Researcher: The target is bacterial small ribosomal subunit protein bS6: MKQNLYETIIIIDPQLDQEKIEELVNKIQKIITDSGGSIRKVDQWGKKRMAYEIKKKQYGYYIYFFYESDGSVIDAIGKDFRLNEFILRDLTVKLDMKAVRQMEKGKIVDFRKFGRMNQNRMHRANA

The starting minibinder is: PSLMEHVDALRQLALSAVLYLIDGGDVETGKEIAKKIRDILNKVPGLREVELTYIGADGKQVTMTIKDFLKKFEAKIKKNQ

The two are predicted to dock like this:
């Protein structure tokens, strides 16, 4: 399965109490892990002023999720977000790591161009 | 900085830029984000070809290279001035 690094921000009702915020965070983490993903970081950025009102609110509570998963997670979290009345907005971003992996492979492959007998040179490159 | 440190910085800046496009913000913040992305792409040109995908609340997907995204982002900041 191709794994991607995703970043998701949700903006929720700033008046939601902390208990419900933690329930929502736990639910989203579970959706990600149930989809086969793994959580790298969860960060509550807190209350922030939005550039324009959403549902008559000028402030939102921002929560950041950084995780690794295949693409199936997007449908799973999207369905949950659309049904949750406390989520004012969500955003998911990914970078396709294929180009980055090729750049790292290029370093390793260059050493391998000198033949099979030189394989052990390729094991030193991880700083 | 290592390649992955540049990638990590680019990822965070791309998220900030997409959030700026959707929620808005002041022009100076937008200019700072754009400058930092451009600085990374100048240091590591191969990252220009990395594809960025962002998915909004309606599930609508937009995909483009970082190079093309930066052009669109800079144009949007100019329009907001």
């Amino acid at each position: 399965m191709k794994q991607n690094l995703y970043e998701t921000i949700i903006i929720i009702d700033p008046q939601l109490d902390q208990e419900k915020i933690e329930e929502l965070v736990n639910k989203i983490q579970k959706i990600i892990t149930d989809s086969g993903g793994s959580i790298r970081k969860v960060d509550q950025w807190g209350k922030k002023r939005m550039a324009y009102e959403i549902k008559k609110k000028q402030y939102g509570y921002y929560i950041y999720f950084f995780y690794e998963s295949d693409g199936s997670v997007i449908d799973a979290i999207g369905k949950d977000f659309r049904l949750n009345e406390f989520i004012l907005r969500d955003l998911t971003v990914k970078l396709d790591m294929k180009a980055v992996r090729q750049m790292e492979k290029g370093k390793i492959v260059d050493f391998r161009k000198f033949g099979r007998m030189n394989q052990n040179r390729m094991h030193r490159a991880n700083a | 900085p290592s390649l992955m440190e540049h990638v990590d910085a680019l990822r965070q800046l791309a998220l900030s830029a997409v959030l700026y496009l959707i929620d808005g913000g002041d022009v100076e913040t937008g200019k700072e984000i754009a400058k930092k992305i451009r600085d990374i792409l100048n240091k590591v040109p191969g990252l220009r070809e990395v594809e960025l995908t962002y998915i909004g609340a309606d599930g609508k997907q937009v995909t483009m290279t970082i190079k093309d995204f930066l052009k669109k982002f800079e144009a949007k900041i100019k329009k907001n001035q």

All structures and binding outcomes here are computed, not measured.

The first trial changes the binder's L to A at position 15, D to K at 23 and V to I at 50. L15 touches target E7, I9, Y64, L91 and V93; D23 bonds with target Y62 and R89; V50 meets target L95. What would you expect for binding?

Modeller: Probably much weaker, with no reliable placement of the binder. Shrinking leucine or putting lysine near the target's positive R89 could be responsible.

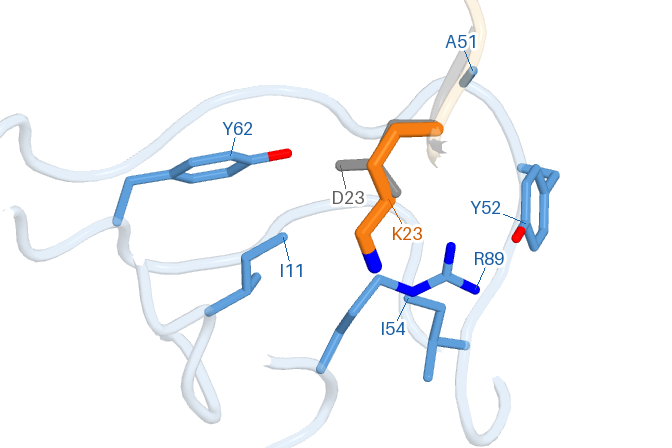
D to K at position 23, overlaid on the earlier pose near target Y62 and R89 (old side chain gray, new orange, target blue). Dashes in these pictures mark polar contacts in a single prediction; only those that persist from model to model count as bonds in the text.

Researcher: Binder V50 touches target L95, E51 pairs with target D96's backbone, and A57 has no steady partner. With V to T at position 50, E to K at 51 and A to I at 57, do we lose affinity?

Modeller: Yes, predicted affinity falls sharply. Both contacts persist and I57 reaches target R89, but binder I22 loses its hydrogen bond to that arginine, which may contribute.

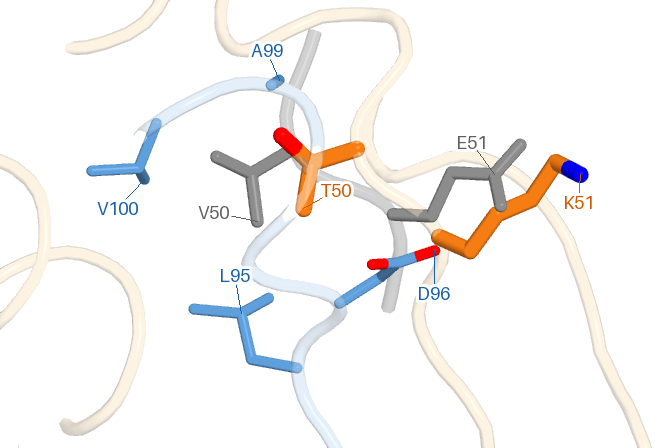
V to T at position 50 and E to K at 51, near target L95 and D96.

Researcher: Take M to V at position 4, E to S at 51 and Y to W at 54. M4 grazes target M97, V100 and E104; Y54 touches target V93. Tighter, looser or the same?

Modeller: Looser, as modelled. V4 has no steady contact, S51 keeps the backbone bond, and W54 adds target L91. These contacts single out no cause.

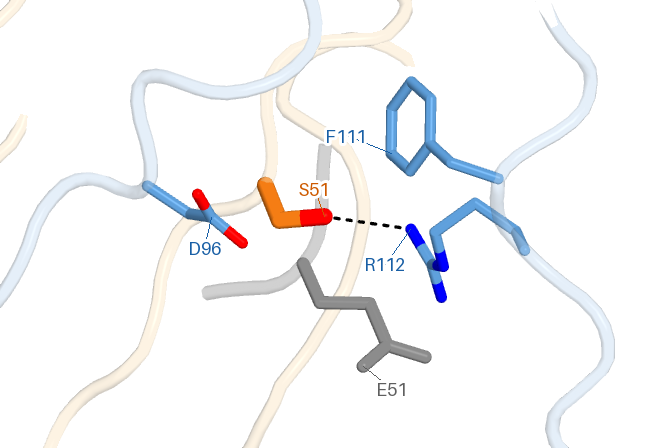
E to S at position 51, near target D96.

Researcher: Binder E51 lies close to the like charge of target D96. Does E to Y at position 51 alone make a weaker or stronger partner?

Modeller: Weaker, the prediction suggests. The backbone bond stays and binder I66 gains target L95, but binder I22 loses its bond to target R89. Removing the repulsion seems insufficient.

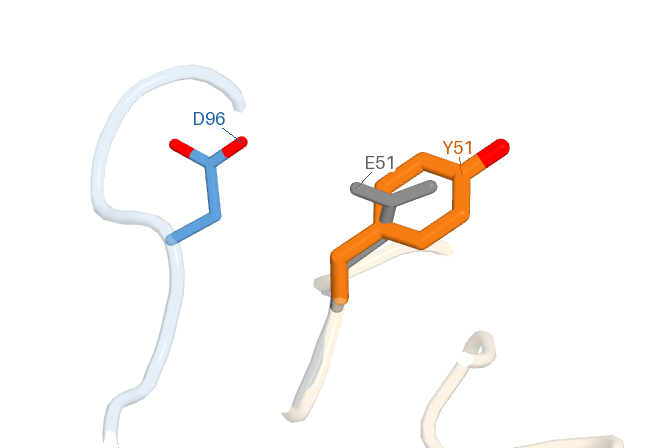
E to Y at position 51, beside target D96.

Researcher: Binder L19 touches target Y62 and L91, G46 grazes target M103, and L52 meets target L95. What should L to I at position 19, G to A at 46 and L to R at 52 do?

Modeller: Binding is expected to weaken. R52 forms a salt bridge with target E7, but the binder shifts, and its I19 and A46 lack steady contacts. Lost hydrophobic packing may outweigh the bridge.

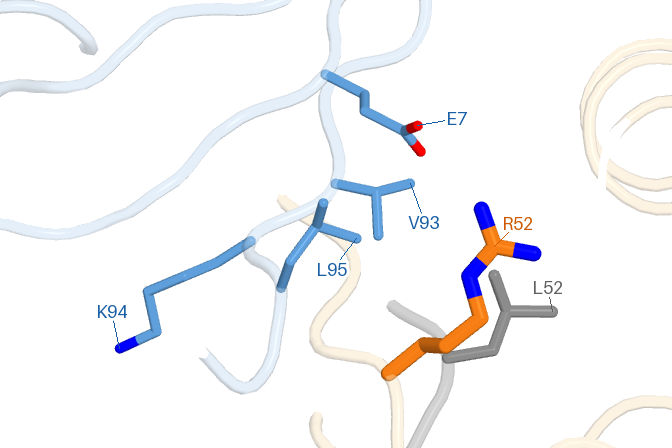
L to R at position 52, near target E7, V93 and L95.

Researcher: In the binder's first helix, L15 and L19 cover target strands, while I22 hydrogen-bonds to target Y52 and R89. Do L to G at position 15, L to I at 19 and I to F at 22 cost affinity?

Modeller: Yes, computed affinity falls, and the binder sits differently. G15 only brushes target L91, I19 moves to target I11, Y52, I54 and R89, and F22 touches that arginine. Glycine plausibly removes an anchor and loosens the helix.

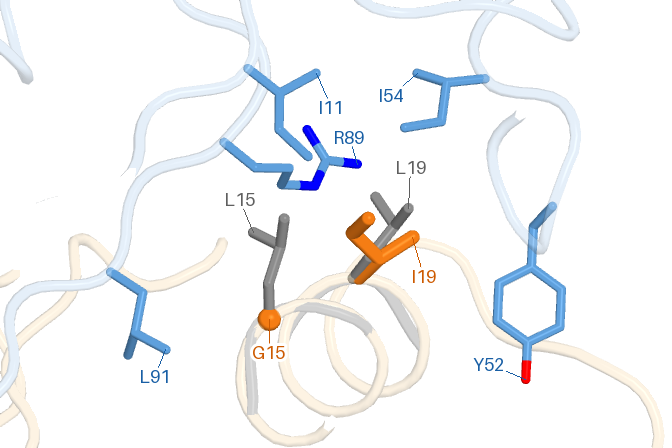
L to G at position 15 and L to I at 19, near target I11 and L91, with the old binder overlaid on the new pose.

Researcher: Binder A57 sits in a loop without steady contact. Your verdict on A to S at position 57?

Modeller: Tighter, as predicted, so it becomes the running best. S57 hydrogen-bonds to target D90's backbone and side chain, probably fastening the end of the paired binder strand.

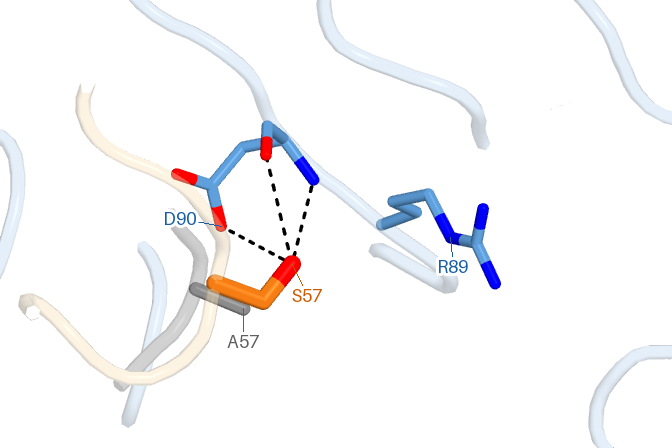
A to S at position 57, near target R89 and D90.

Researcher: Next come D to F at position 23, E to N at 51 and I to V at 55. D23 salt-bridges target R89; E51 and I55 pair with target D96 and T92. Weaker or stronger?

Modeller: Stronger in the prediction, and all three carry forward. F23 lies against target I11, I54 and R89, and both backbone pairings remain. Added hydrophobic contact and reduced repulsion may each help.

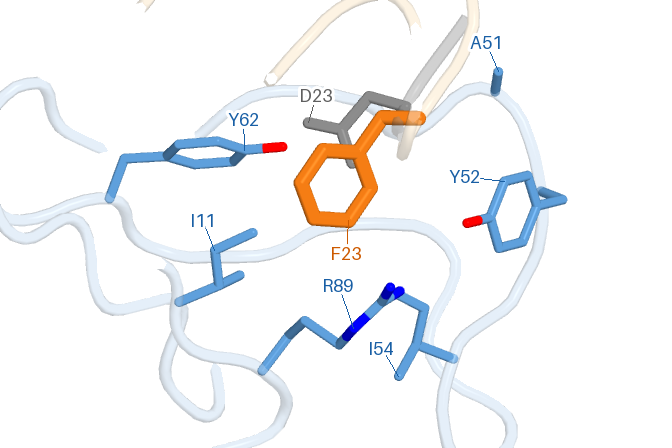
D to F at position 23, near target I11, I54 and R89.

Researcher: What would you expect from F to E at position 23, giving up that ring against target I11, I54 and R89?

Modeller: About the same predicted binding, so F23 stays. E23 hydrogen-bonds to target Y62, suggesting that this patch accepts either polar bonding or hydrophobic contact.

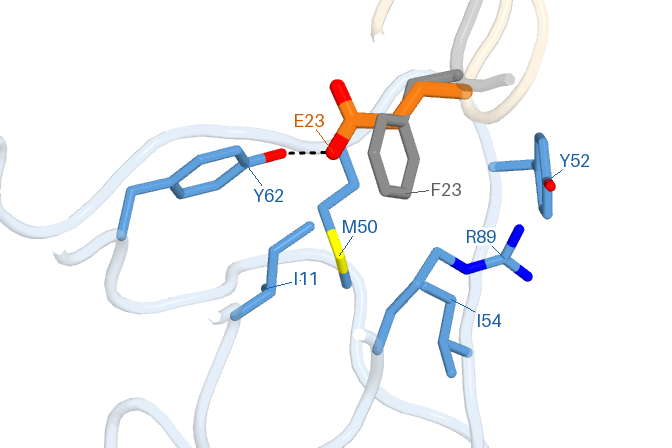
F to E at position 23, near target Y62 and R89.

Researcher: Binder V18 touches target L91 and V93; V44 skims target M103, and L47 rests against it. Do we lose affinity with V to Y at position 18, V to E at 44 and L to A at 47?

Modeller: Yes, the predicted loss is large, and no dependable pose emerges. Tyrosine may crowd the interface, or the other mutations may unsettle the binder's fold.

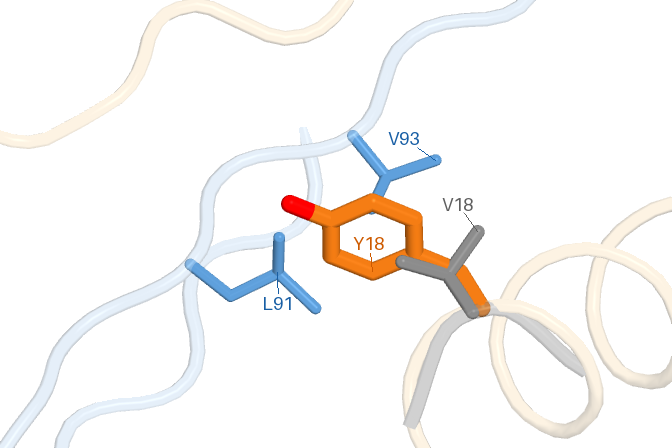
V to Y at position 18, overlaid on the earlier pose near target L91 and V93.

Researcher: Consider K to V at position 43, N to V at 51 and S to Y at 57. K43 lacks steady contact, N51 pairs with target D96, and S57 bonds to target R82 and D90. Tighter, looser or unchanged?

Modeller: Far looser, as modelled. V43 and V51 keep their predecessors' roles, while Y57 lies against target Y52 and R89. Losing serine's hydrogen bonds is a likely contributor.

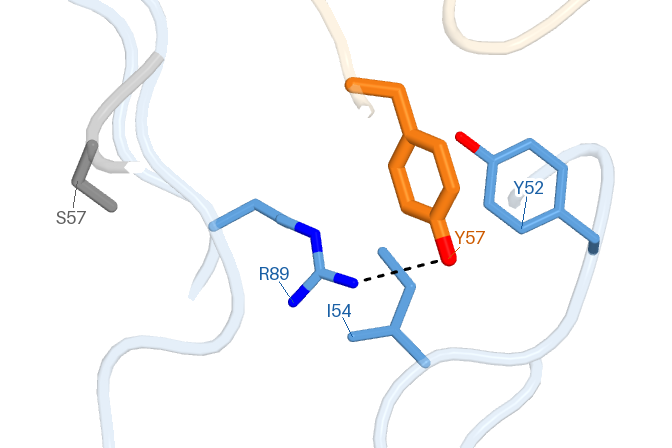
S to Y at position 57, near target Y52 and R89, with the old binder overlaid on the new pose.

Researcher: Binder Y54 touches target L91 and V93, and V55 pairs with target T92. Do K to L at position 43, Y to F at 54 and V to F at 55 give a weaker or stronger partner?

Modeller: Much weaker, by prediction. L43 stays unengaged, F54 keeps its neighbours, and F55 adds target Y6 and I74. However, the pose shifts and binder L15 leaves target E7 and V93, perhaps because F55 needs more room.

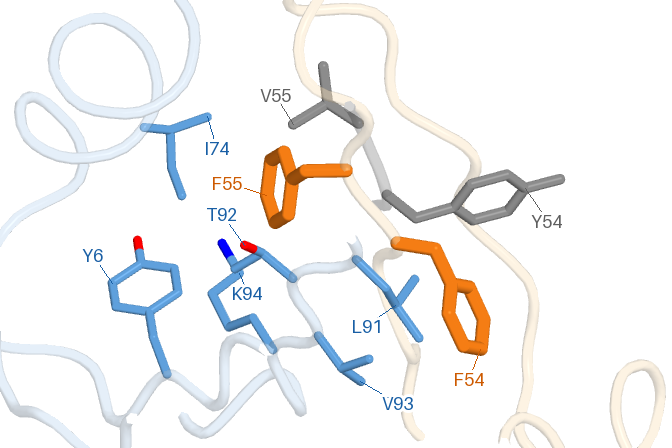
Y to F at position 54 and V to F at 55, near target Y6, I74 and V93.

Researcher: What should F to Y at position 23, K to N at 43 and Y to R at 54 do? The old rings touch target I11, I54 and R89, and target L91 and V93, respectively.

Modeller: Greatly weaken predicted binding. Y23 keeps those contacts and N43 makes none, but R54 only brushes the target strand. A charged side chain probably suits that hydrophobic surface poorly.

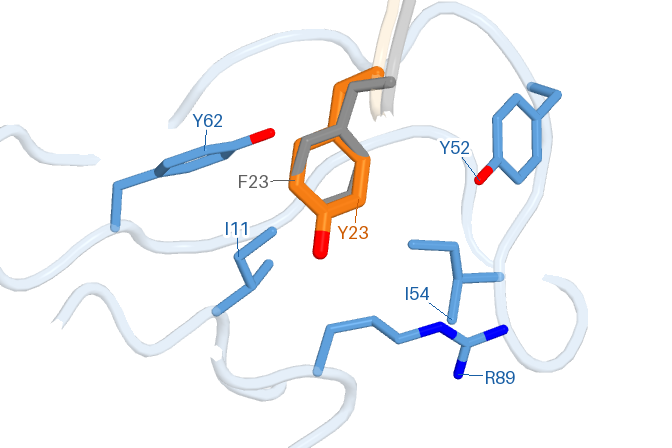
F to Y at position 23, near target I11, I54 and R89.

Researcher: Binder L3 rests against target M103 and E104. If we change L to E at position 3, do we lose affinity?

Modeller: Yes, computed affinity drops steeply. E3 holds neither contact, probably because it offers less hydrophobic surface and repels target E104.

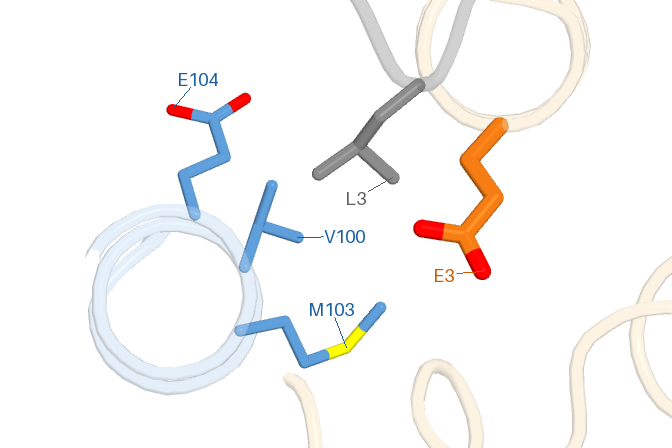
L to E at position 3, near target M103 and E104.

Researcher: Binder N42 has no steady partner, G46 grazes target M103, and L52 touches target L95. Your verdict on N to V at position 42, G to Y at 46 and L to W at 52?

Modeller: Much looser, as predicted. V42 stays unengaged, Y46 meets target A99 and M103, and W52 keeps target L95. Binder L15 loses target E7 and V93, so the added bulk may disturb packing elsewhere.

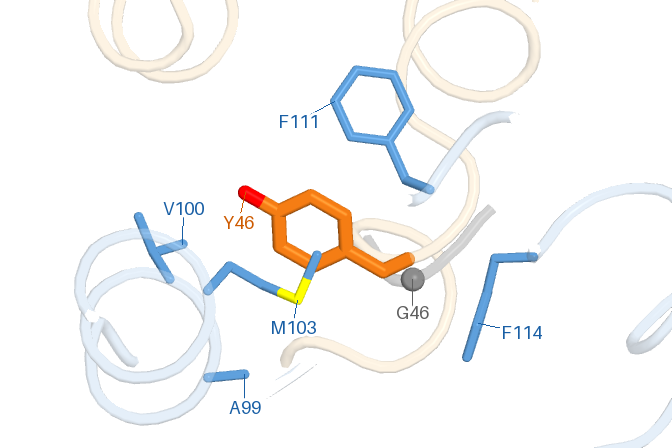
G to Y at position 46, near target A99 and M103.

Researcher: Binder L15 touches target E7, I9, Y64 and V93. Is the variant with L to F at position 15 weaker or stronger?

Modeller: Stronger, as computed, making it the running best. F15 keeps the same neighbours and may fill the space between them better. Binder F23 also gains target L91, and binder V55 gains target I74.

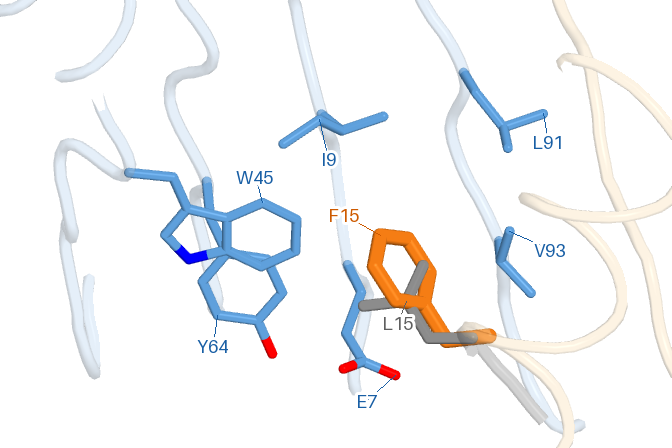
L to F at position 15, near target E7, I9, Y64 and V93.

Researcher: Binder L19 touches target I9, W45 and L91; F23 touches target I9, I11, R89 and L91. What do you expect from L to M at position 19, F to N at 23 and N to L at the backbone-paired 51?

Modeller: Weaker predicted binding. M19 lacks the contact with target W45, N23 only skims the surface, and L51 keeps its pairing. Asparagine may replace neither the ring's packing nor an acid's bonding.

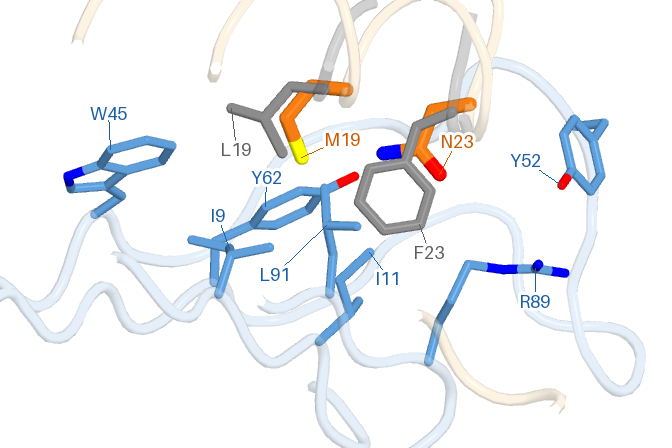
L to M at position 19 and F to N at 23, near target I9, W45 and R89.

Researcher: Binder L19 again touches target I9, W45 and L91; L47 meets target M103; V55 meets target I74 and T92. Do L to P at position 19, L to I at 47 and V to I at 55 cost affinity?

Modeller: Yes, modelled affinity falls heavily, and the binder's placement is uncertain. Proline probably disrupts the first helix, though its effect is not isolated.

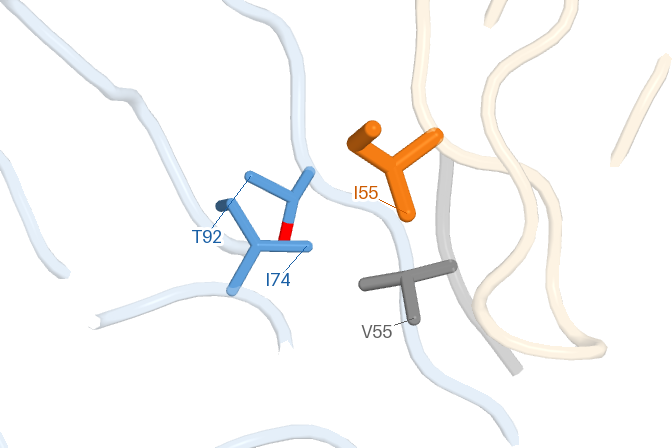
V to I at position 55, near target I74 and T92.

Researcher: Take D to E at position 8, V to A at 18 and L to M at 19. D8 lacks steady contact, V18 touches target L91 and V93, and L19 sits as before. A weaker or stronger partner?

Modeller: Stronger in the prediction, and all three are kept. E8 stays unengaged, A18 only grazes valine's former partners, and M19 meets target W45, Y62 and L91. Binder I22 gains a backbone hydrogen bond to target R89. Alanine may let the helix settle, but no single mutation can be credited.

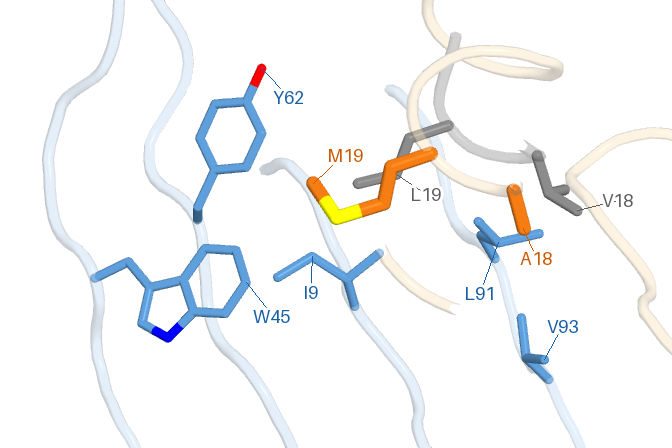
V to A at position 18 and L to M at 19, near target W45, Y62 and L91.

Researcher: Which design is best overall?

Modeller: That one, predicted to bind far better than the start. It carries E8, F15, A18, M19, F23, N51, V55 and S57: PSLMEHVEALRQLAFSAAMYLIFGGDVETGKEIAKKIRDILNKVPGLREVNLTYVGSDGKQVTMTIKDFLKKFEAKIKKNQ

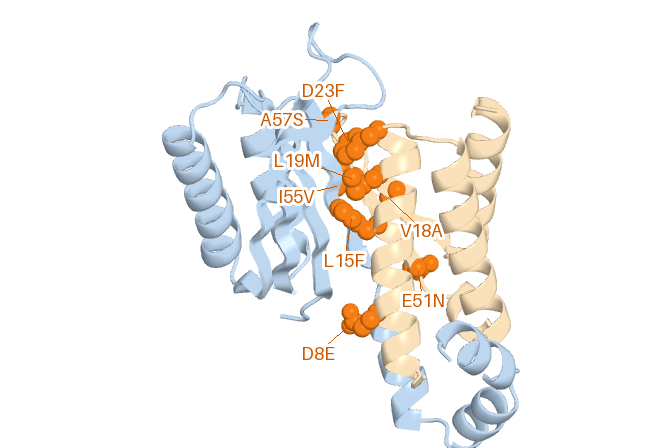
The final complex, target pale blue and binder pale orange, with side chains changed from the start as orange spheres.

Researcher: What does this target want from a binder?

Modeller: The predictions favor a hydrophobic helix face beside a paired strand. On the helix, binder L3 covers target M103 and E104, and binder F15 fits among target I9, Y64 and V93. Small A18 and flexible M19 work in combination, while position 23 accepts phenylalanine or glutamate.

Binder positions 51, 53 and 55 pair through the backbone with target D96, K94 and T92. Binder L52 and Y54 cover the patch at target V93 and L95, and a small hydroxyl side chain at 57 bonds to target D90.

The predictions disfavor glutamate at 3 and tyrosine at 51. Less certainly, since these came with other mutations, they disfavor tiny residues at 15, proline at 19, arginine at 52 or 54, and bulky rings at 18, 46, 52, 55 or 57.